Researcher: The target is the bifunctional protein PyrR from Streptococcus pyogenes serotype M12.

Target sequence: MKTKEIVDDVTMKRAITRITYEIIERNKQLDNVVLAGIKTRGVFLARRIQERLHQLEGLDLPIGELDIKPFRDDMRVEEDTTLMSVDITGKDVILIDDVLYTGRTIRAAIDNLVSLGRPARVSLAVLVDRGHRELPIRADYVGKNIPTSSVEEIVVEVVEVDGRDRVSIIDPT

Starting minibinder: MRKKRLTSKEFKELRKKYAGSDEESKKGVAAYDLAMDAAAALFYDDDEEWLEETKEEAKEVFTEEEIKKIIEFIEKAPNR

This is the structural model for those sequences.
């Protein structure tokens, strides 16, 4: 088994800055935008984007946390830990996650959002797009495109949970 | 505080310049990526190392002259 670091903490910060700039550029009215982090690491990435927007433009966008476990069709979960304090109906919601793989997590997140209201638009930001989509789901904002084989894994680590910022590829062979 | 900034229209014009009528061309997309990373590096972080790494990666698609022109376009952005 071999682990290769492909994104260090400096590169992750740069990716977040790039994502933040693209969000600013593509959204004419940022006051209608809501950030929604997908638990667990997506929440911390969303908070970093929110903070970056504040640092760069003086804006404080509303932010929420989505728990996708109750909406996965392959899990049995009794508790939904979603925390969304703002009404999302009519809003432009940006979902934030660490890795886009098959699209199944994002489908579950969209199901969660629809259970909470009727957003005007849902877009997606991911730190890493590794390919191998099984659903017609594409990220609108991508930090890094990192094509991998089907046997490789991408591991995203964030200081808030893992004690460091890093993205690694794990080859099980 | 005002900063150098490019608009969505300006990025689209740059992408079109290298893609012609096909906005999904690989070269057009690469021009957009180079410009967006360079703008983020220069305008928000003042990160010279990021800028140089971005220019080096762009050599897979662009000549040094094309890279220079794209960077000059970014550097001429007005304050907004």
């Amino acid at each position: 088994m071999k682990t290769k670091e492909i994104v260090d903490d400096v590169t992750m910060k740069r990716a977040i800055t790039r994502i933040t700039y693209e969000i600013i550029e593509r959204n004419k009215q940022l006051d209608n935008v809501v950030l929604a982090g997908i638990k667990t690491r997506g929440v911390f990435l969303a908070r970093r984007i929110q903070e970056r927007l504040h640092q760069l433009e003086g804006l404080d966008l509303p932010i929420g946390e989505l728990d996708i476990k109750p909406f996965r069709d392959d899990m049995r979960v009794e508790e939904d830990t979603t925390l969304m304090s703002v009404d999302i109906t009519g809003k432009d919601v940006i979902l934030i996650d660490d890795v886009l793989y098959t699209g199944r997590t994002i489908r579950a997140a969209i199901d969660n959002l629809v259970s909470l209201g009727r957003p005007a638009r849902v877009s997606l930001a991911v730190l890493v797009d590794r390919g191998h989509r099984e659903l017609p789901i594409r990220a609108d904002y991508v930090g890094k495109n990192i094509p991998t084989s089907s046997v490789e894994e991408i591991v995203v680590e964030v200081v808030e949970v893992d004690g460091r910022d890093r993205v690694s590829i794990i080859d099980p062979t | 505080m005002r900063k150098k900034r490019l608009t969505s229209k300006e990025f689209k014009e740059l992408r079109k310049k290298y893609a012609g009528s096909d906005e999904e061309s690989k070269k057009g997309v690469a021009a957009y990526d180079l410009a967006m990373d360079a703008a983020a590096a220069l305008f928000y972080d003042d990160d010279e190392e990021w800028l140089e790494e971005t220019k080096e990666e762009a050599k897979e698609v662009f000549t040094e002259e094309e890279i220079k022109k794209i960077i000059e376009f970014i550097e001429k952005a007005p304050n907004r």

Modeller: All the structures and outcomes here are computational predictions, judged at the binding interface, rather than measurements.

Researcher: What do Lys12Arg and Asp37Thr do to the starting binder?

Modeller: The pair is predicted to be harmless, ranking about the same, so the start remains our reference, the best design so far. Binder position 12 has no steady target contact with either side chain. At position 37, a salt bridge to target Arg18 becomes a hydrogen bond, which suggests that a neutral polar group can serve there.

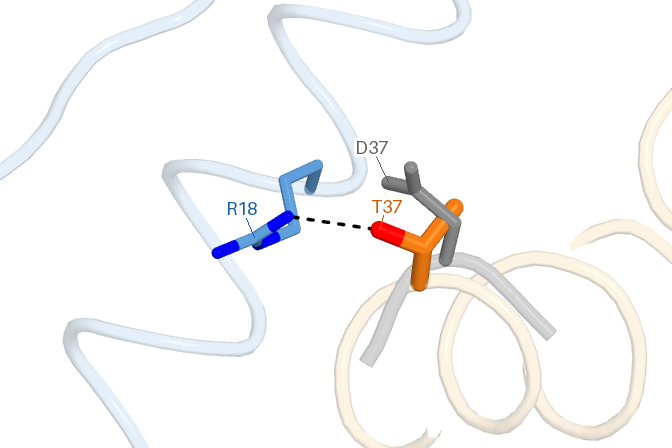
Asp37Thr beside target Arg18, with the old side chain in gray, the new one in orange and target residues in blue. In every panel, a dashed line is a polar contact in that particular model; the text counts only contacts that most of the models share.

Researcher: How does Glu49Tyr fare?

Modeller: It ranks far worse. Binder Glu49 only grazes target Arg14, and the mutant cannot be placed reliably on the target. Trading an acid for a bulky ring near that arginine may be unfavorable, but so slight a contact hardly explains the drop.

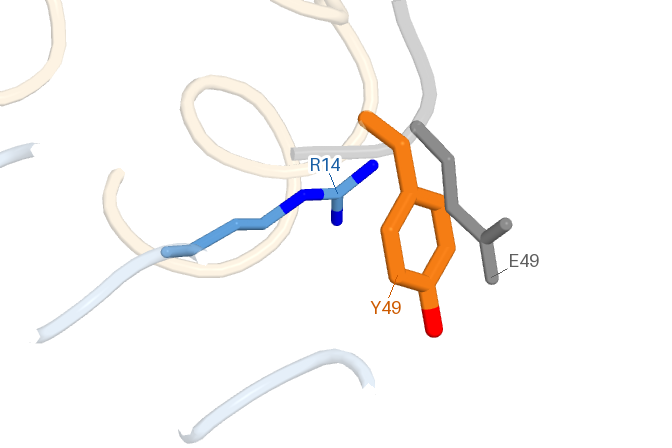
Glu49Tyr with target Arg14.

Researcher: What about Lys12Arg with Ala39Asp?

Modeller: This mutant ranks better and becomes the reference. Binder Arg12 now forms a salt bridge with target Glu25, while Asp39 keeps alanine's packing against target Tyr21 and adds a hydrogen bond to it. Binder Tyr32 also moves its hydrogen bonding from target Glu22 and Arg26 to Glu25. Both swaps add plausible polar pairings, so neither gets sole credit.

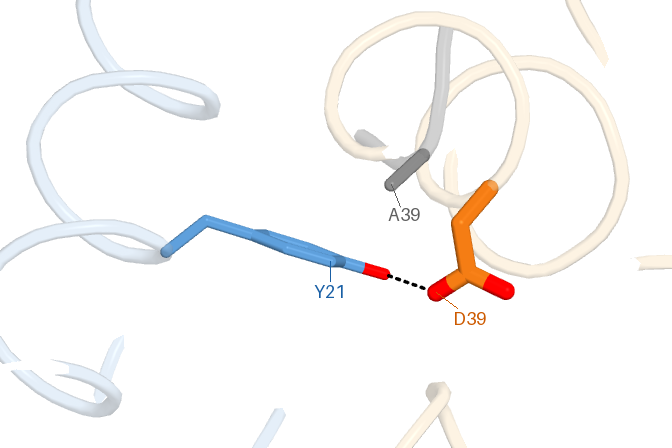
Ala39Asp with target Tyr21.

Researcher: And Arg5Tyr with Asp39Thr?

Modeller: Together they are predicted to be very harmful. Binder Arg5 lies against target Tyr21 and Ile24 and forms a salt bridge with target Glu57; tyrosine keeps only the Tyr21 contact. Thr39 still touches that ring but lacks aspartate's hydrogen bond. Either lost polar link could matter.

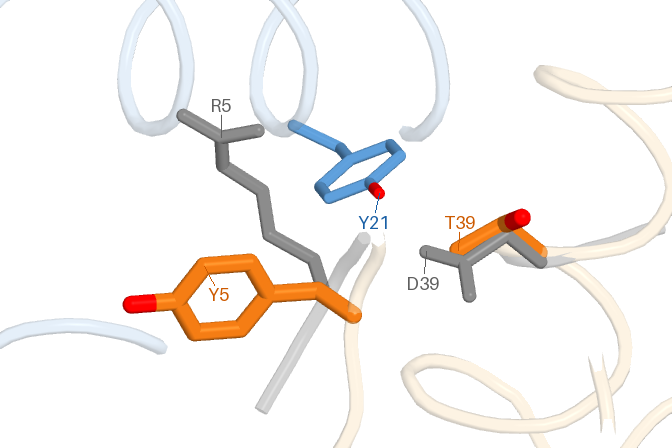
Arg5Tyr and Asp39Thr around target Tyr21, with the old binder laid onto the new pose.

Researcher: What happens with Tyr32Ala and Trp50Phe?

Modeller: The mutant ranks far worse. In the reference, binder Tyr32 packs against and hydrogen-bonds to target Glu25, and binder Trp50 rests on target Arg14 and Thr17. Shrinking both may remove needed surface, but the mutant's placement is too uncertain to show new contacts.

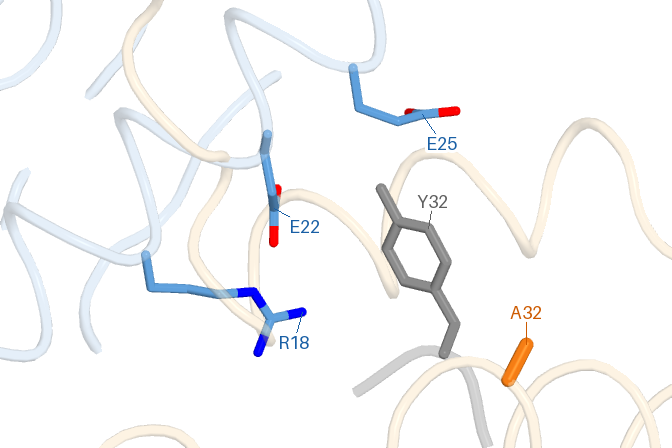
Tyr32Ala with target Arg18, Glu22 and Glu25, the mutant laid onto the earlier design's pose.

Researcher: What does Phe11Leu do?

Modeller: That swap is predicted to be very harmful. Leucine still touches target Tyr21, as phenylalanine does, but binder Asp39 loses its packing on Tyr21 and binder Met36 loses target Glu25. The broad aromatic ring may support the surrounding interface in a way leucine cannot.

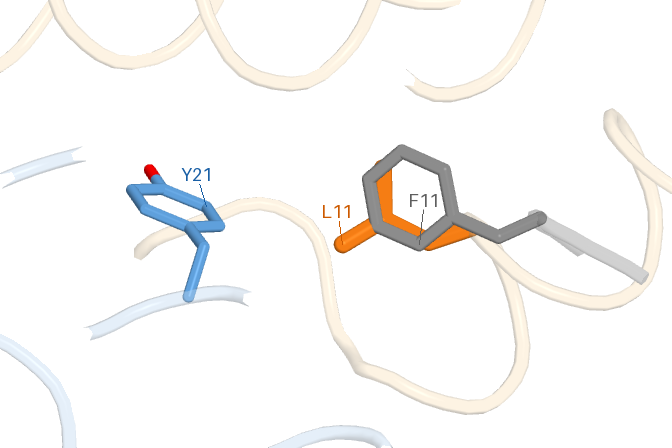
Phe11Leu with target Tyr21.

Researcher: How about Tyr32Gln plus Ala40Val?

Modeller: They rank far worse, and no dependable pose emerges. Glutamine may not reproduce binder Tyr32's contacts with target Glu25, and branched valine may crowd target Tyr21 where binder Ala40 fits against it. The two effects cannot be separated.

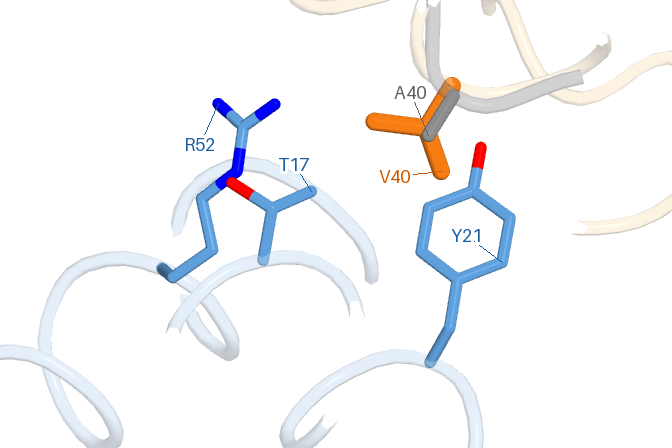
Ala40Val with target Thr17, Tyr21 and Arg52, the mutant laid onto the earlier design's pose.

Researcher: And Asp47Trp with Glu49Asp?

Modeller: This pair is predicted to be very harmful. Tryptophan cannot make binder Asp47's salt bridge to target Arg14, and the other swap shortens an acid that only brushes that arginine. The lost charge is a plausible cause, although where the mutant sits is unclear.

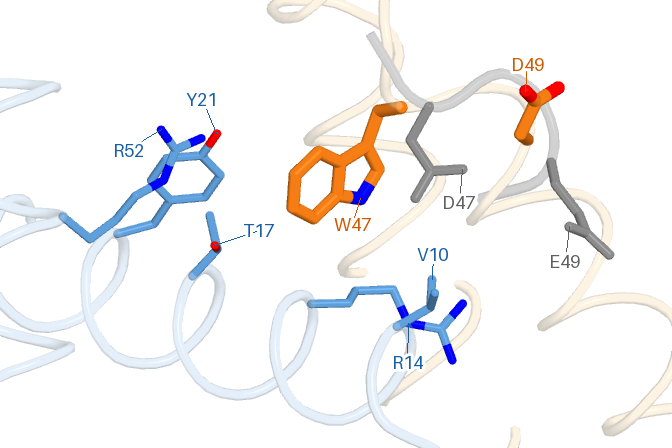
Asp47Trp and Glu49Asp with target Val10, Arg14, Thr17, Tyr21 and Arg52.

Researcher: What comes of Val61Tyr?

Modeller: It is predicted to be helpful, and joins Arg12 and Asp39 in the reference. Neither valine nor tyrosine at this site in the binder's third helix makes steady contact with the target, and binder Trp50 loses its packing on target Thr17. The contacts do not explain the gain.

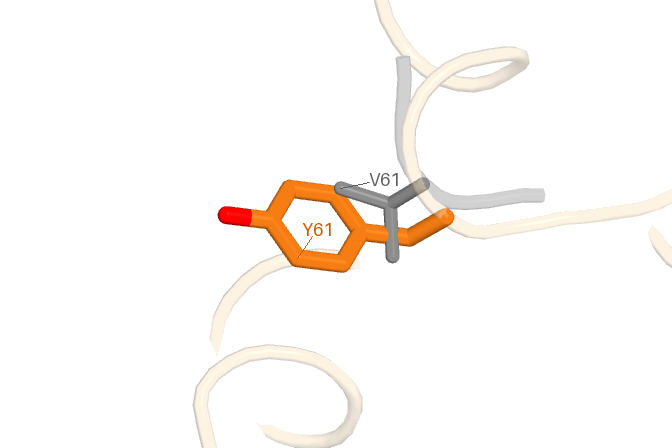
Val61Tyr, with no target residue close enough to be drawn.

Researcher: How do Tyr32Phe and Met36Ala compare?

Modeller: They rank worse. Both sit in the binder's second helix. Phe32 lies against target Tyr21, Glu22 and Glu25, but has no hydroxyl to hydrogen-bond to Glu25. Met36 spans target Arg18, Tyr21, Glu22 and Glu25, whereas alanine reaches only Tyr21. Either loss could contribute.

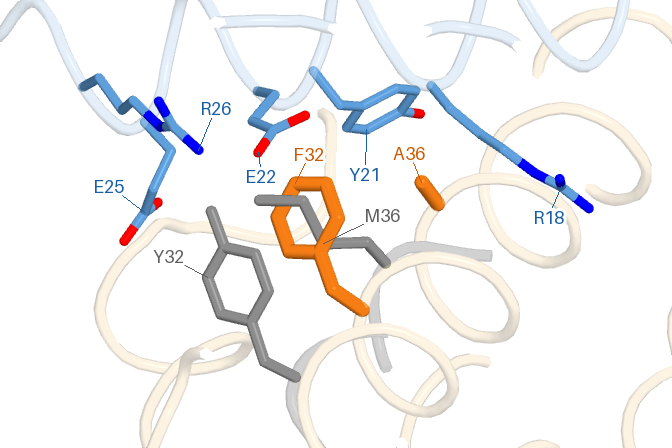
Tyr32Phe and Met36Ala with target Arg18, Tyr21, Glu22, Glu25 and Arg26.

Researcher: What about Trp50Phe alone?

Modeller: It ranks far worse. Trp50, in the binder's third helix, rests on target Arg14. Phenylalanine touches target Lys13, Arg14 and Thr17, but the pose shifts, and binder Met36, Ala40 and Tyr44 lose their packing on target Glu25, Tyr21 and Thr17, respectively. The larger ring may hold the binder in an orientation that suits those other contacts.

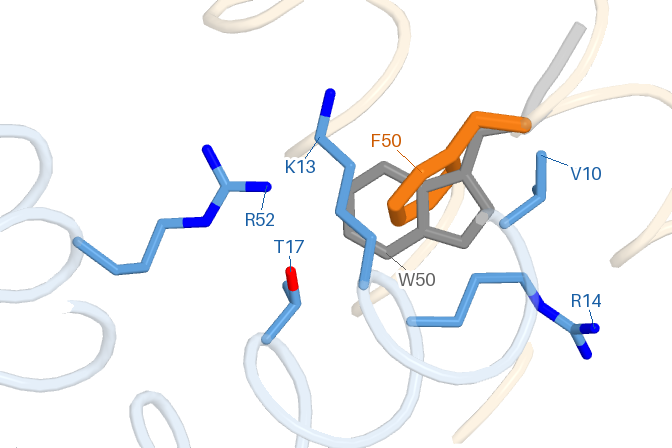
Trp50Phe near target Lys13, Arg14 and Thr17, with the old binder laid onto the new pose.

Researcher: And Arg5His with Tyr44Ile?

Modeller: These loop swaps are predicted to be very harmful. Binder His5 replaces the salt bridge to target Glu57 with a hydrogen bond, and trades target Ile24 for Leu56. Binder Tyr44 covers target Thr17, Arg52, Gln55 and Leu56 and hydrogen-bonds to Gln55; isoleucine retains only Leu56. That lost coverage looks costly, though it is not tested alone.

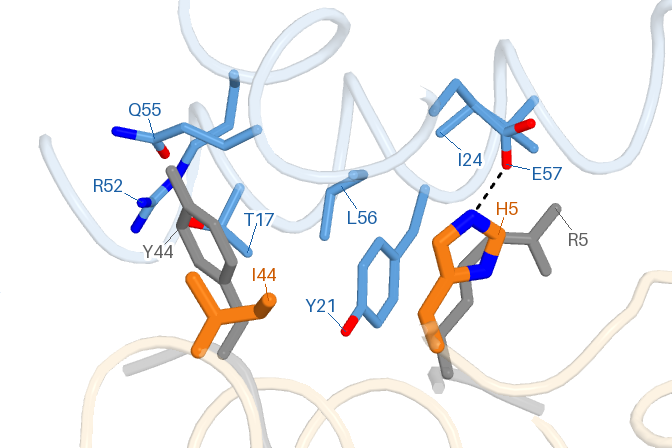
Arg5His and Tyr44Ile with target Thr17, Tyr21, Ile24, Arg52, Gln55, Leu56 and Glu57.

Researcher: What does Met36Ala do by itself?

Modeller: It ranks worse. Of methionine's target partners, alanine keeps only Arg18, and binder Arg12 loses its salt bridge to target Glu25. A long, flexible nonpolar side chain seems to fill the space along this target helix. This swap could therefore account for the decline seen alongside Tyr32Phe.

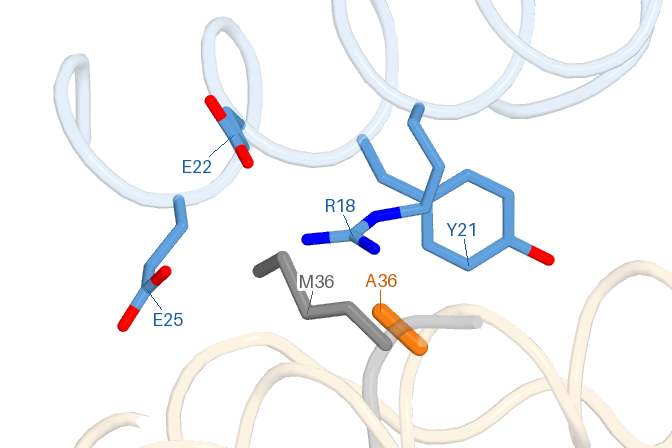
Met36Ala with target Arg18, Tyr21, Glu22 and Glu25.

Researcher: How does Tyr32Phe fare with Trp50Phe?

Modeller: The combination is predicted to be very harmful. Binder position 32 loses target Glu25 and finds no steady partner, while Phe50 again meets target Lys13, Arg14 and Thr17 in a shifted pose. This resembles Trp50Phe alone, so it says little about Tyr32's hydroxyl.

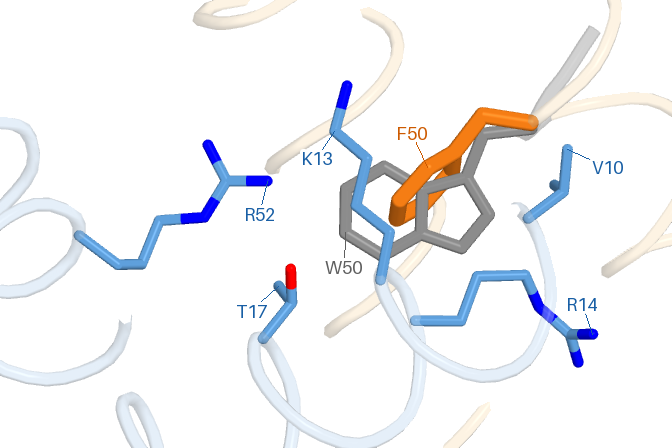
Trp50Phe near target Lys13, Arg14 and Thr17, with the old binder overlaid on the new pose.

Researcher: What about Arg5His with Glu53Ser?

Modeller: This mutant ranks better and becomes the reference. Binder His5 keeps arginine's packing on target Tyr21 and Ile24, adds Leu56, and hydrogen-bonds to target Glu57 in place of the salt bridge. Binder position 53 gives up its salt bridge with target Arg14, and serine touches target Val10. The pose shifts, with binder Tyr32 moving from target Glu25 to Arg18 and binder Ser8 hydrogen-bonding to Glu25. The new fit may outweigh the lost charge pairs, but neither swap is isolated.

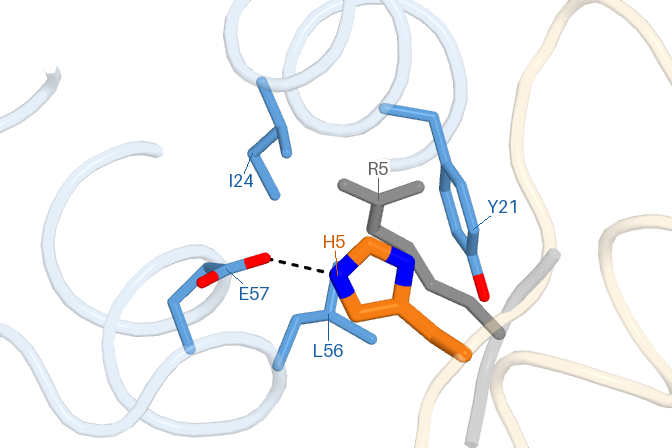
Arg5His with target Tyr21, Ile24, Leu56 and Glu57.

Researcher: And Met36Ala with Trp50Phe?

Modeller: They rank far worse. Binder Met36 now spans target Arg14, Thr17, Arg18 and Tyr21, and alanine keeps only Tyr21. Binder Trp50 touches target Lys13, while phenylalanine adds Arg14 and Thr17 as the pose shifts. Binder Ser8 and Arg12 lose their polar links to target Glu25. The result fits the harm predicted earlier for each swap alone.

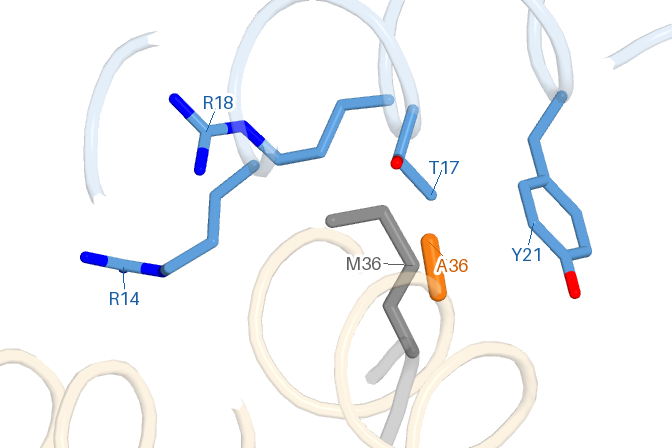
Met36Ala with target Arg14, Thr17, Arg18 and Tyr21.

Researcher: Which design is best overall?

Modeller: The one carrying Arg5His, Lys12Arg, Ala39Asp, Glu53Ser and Val61Tyr. It ranks far better than the start, and its predicted interface is confident.

Final sequence: MRKKHLTSKEFRELRKKYAGSDEESKKGVAAYDLAMDADAALFYDDDEEWLESTKEEAKEYFTEEEIKKIIEFIEKAPNR

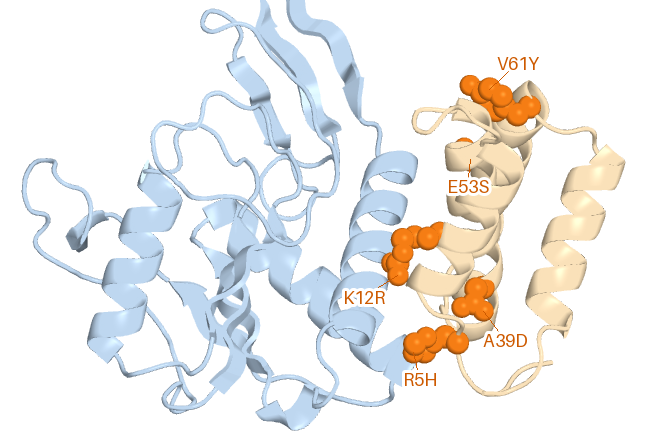
The whole final complex, with the target pale blue, the binder pale orange and side chains that differ from the start as orange spheres.

Researcher: What does this target want from a binder?

Modeller: The predictions favor surrounding target Tyr21 with an aromatic ring at binder position 11, a long nonpolar side chain at 36, a hydrogen-bonding aspartate at 39 and probably a small residue at 40. Binder His5 and Tyr44 extend that packing to target Leu56, and tryptophan is preferred at 50. Single swaps support Phe11, Met36, Trp50 and, for unexplained reasons, Tyr61; the other preferences rest on paired swaps.

Around that core, the predicted interface matches charges: binder Arg12 with target Glu25, binder Asp37 and Glu57 with target Arg14, and binder Asp46 with target Lys13 and Arg52. Not every salt bridge appears essential, as His5 and Ser53 together show. The predictions disfavor shrinking binder positions 11, 36 or 50, putting tyrosine at 49 and, less certainly, tryptophan at 47 or isoleucine at 44. They also caution against judging a swap by its own contacts, since a side chain can touch more of the target while the design ranks worse.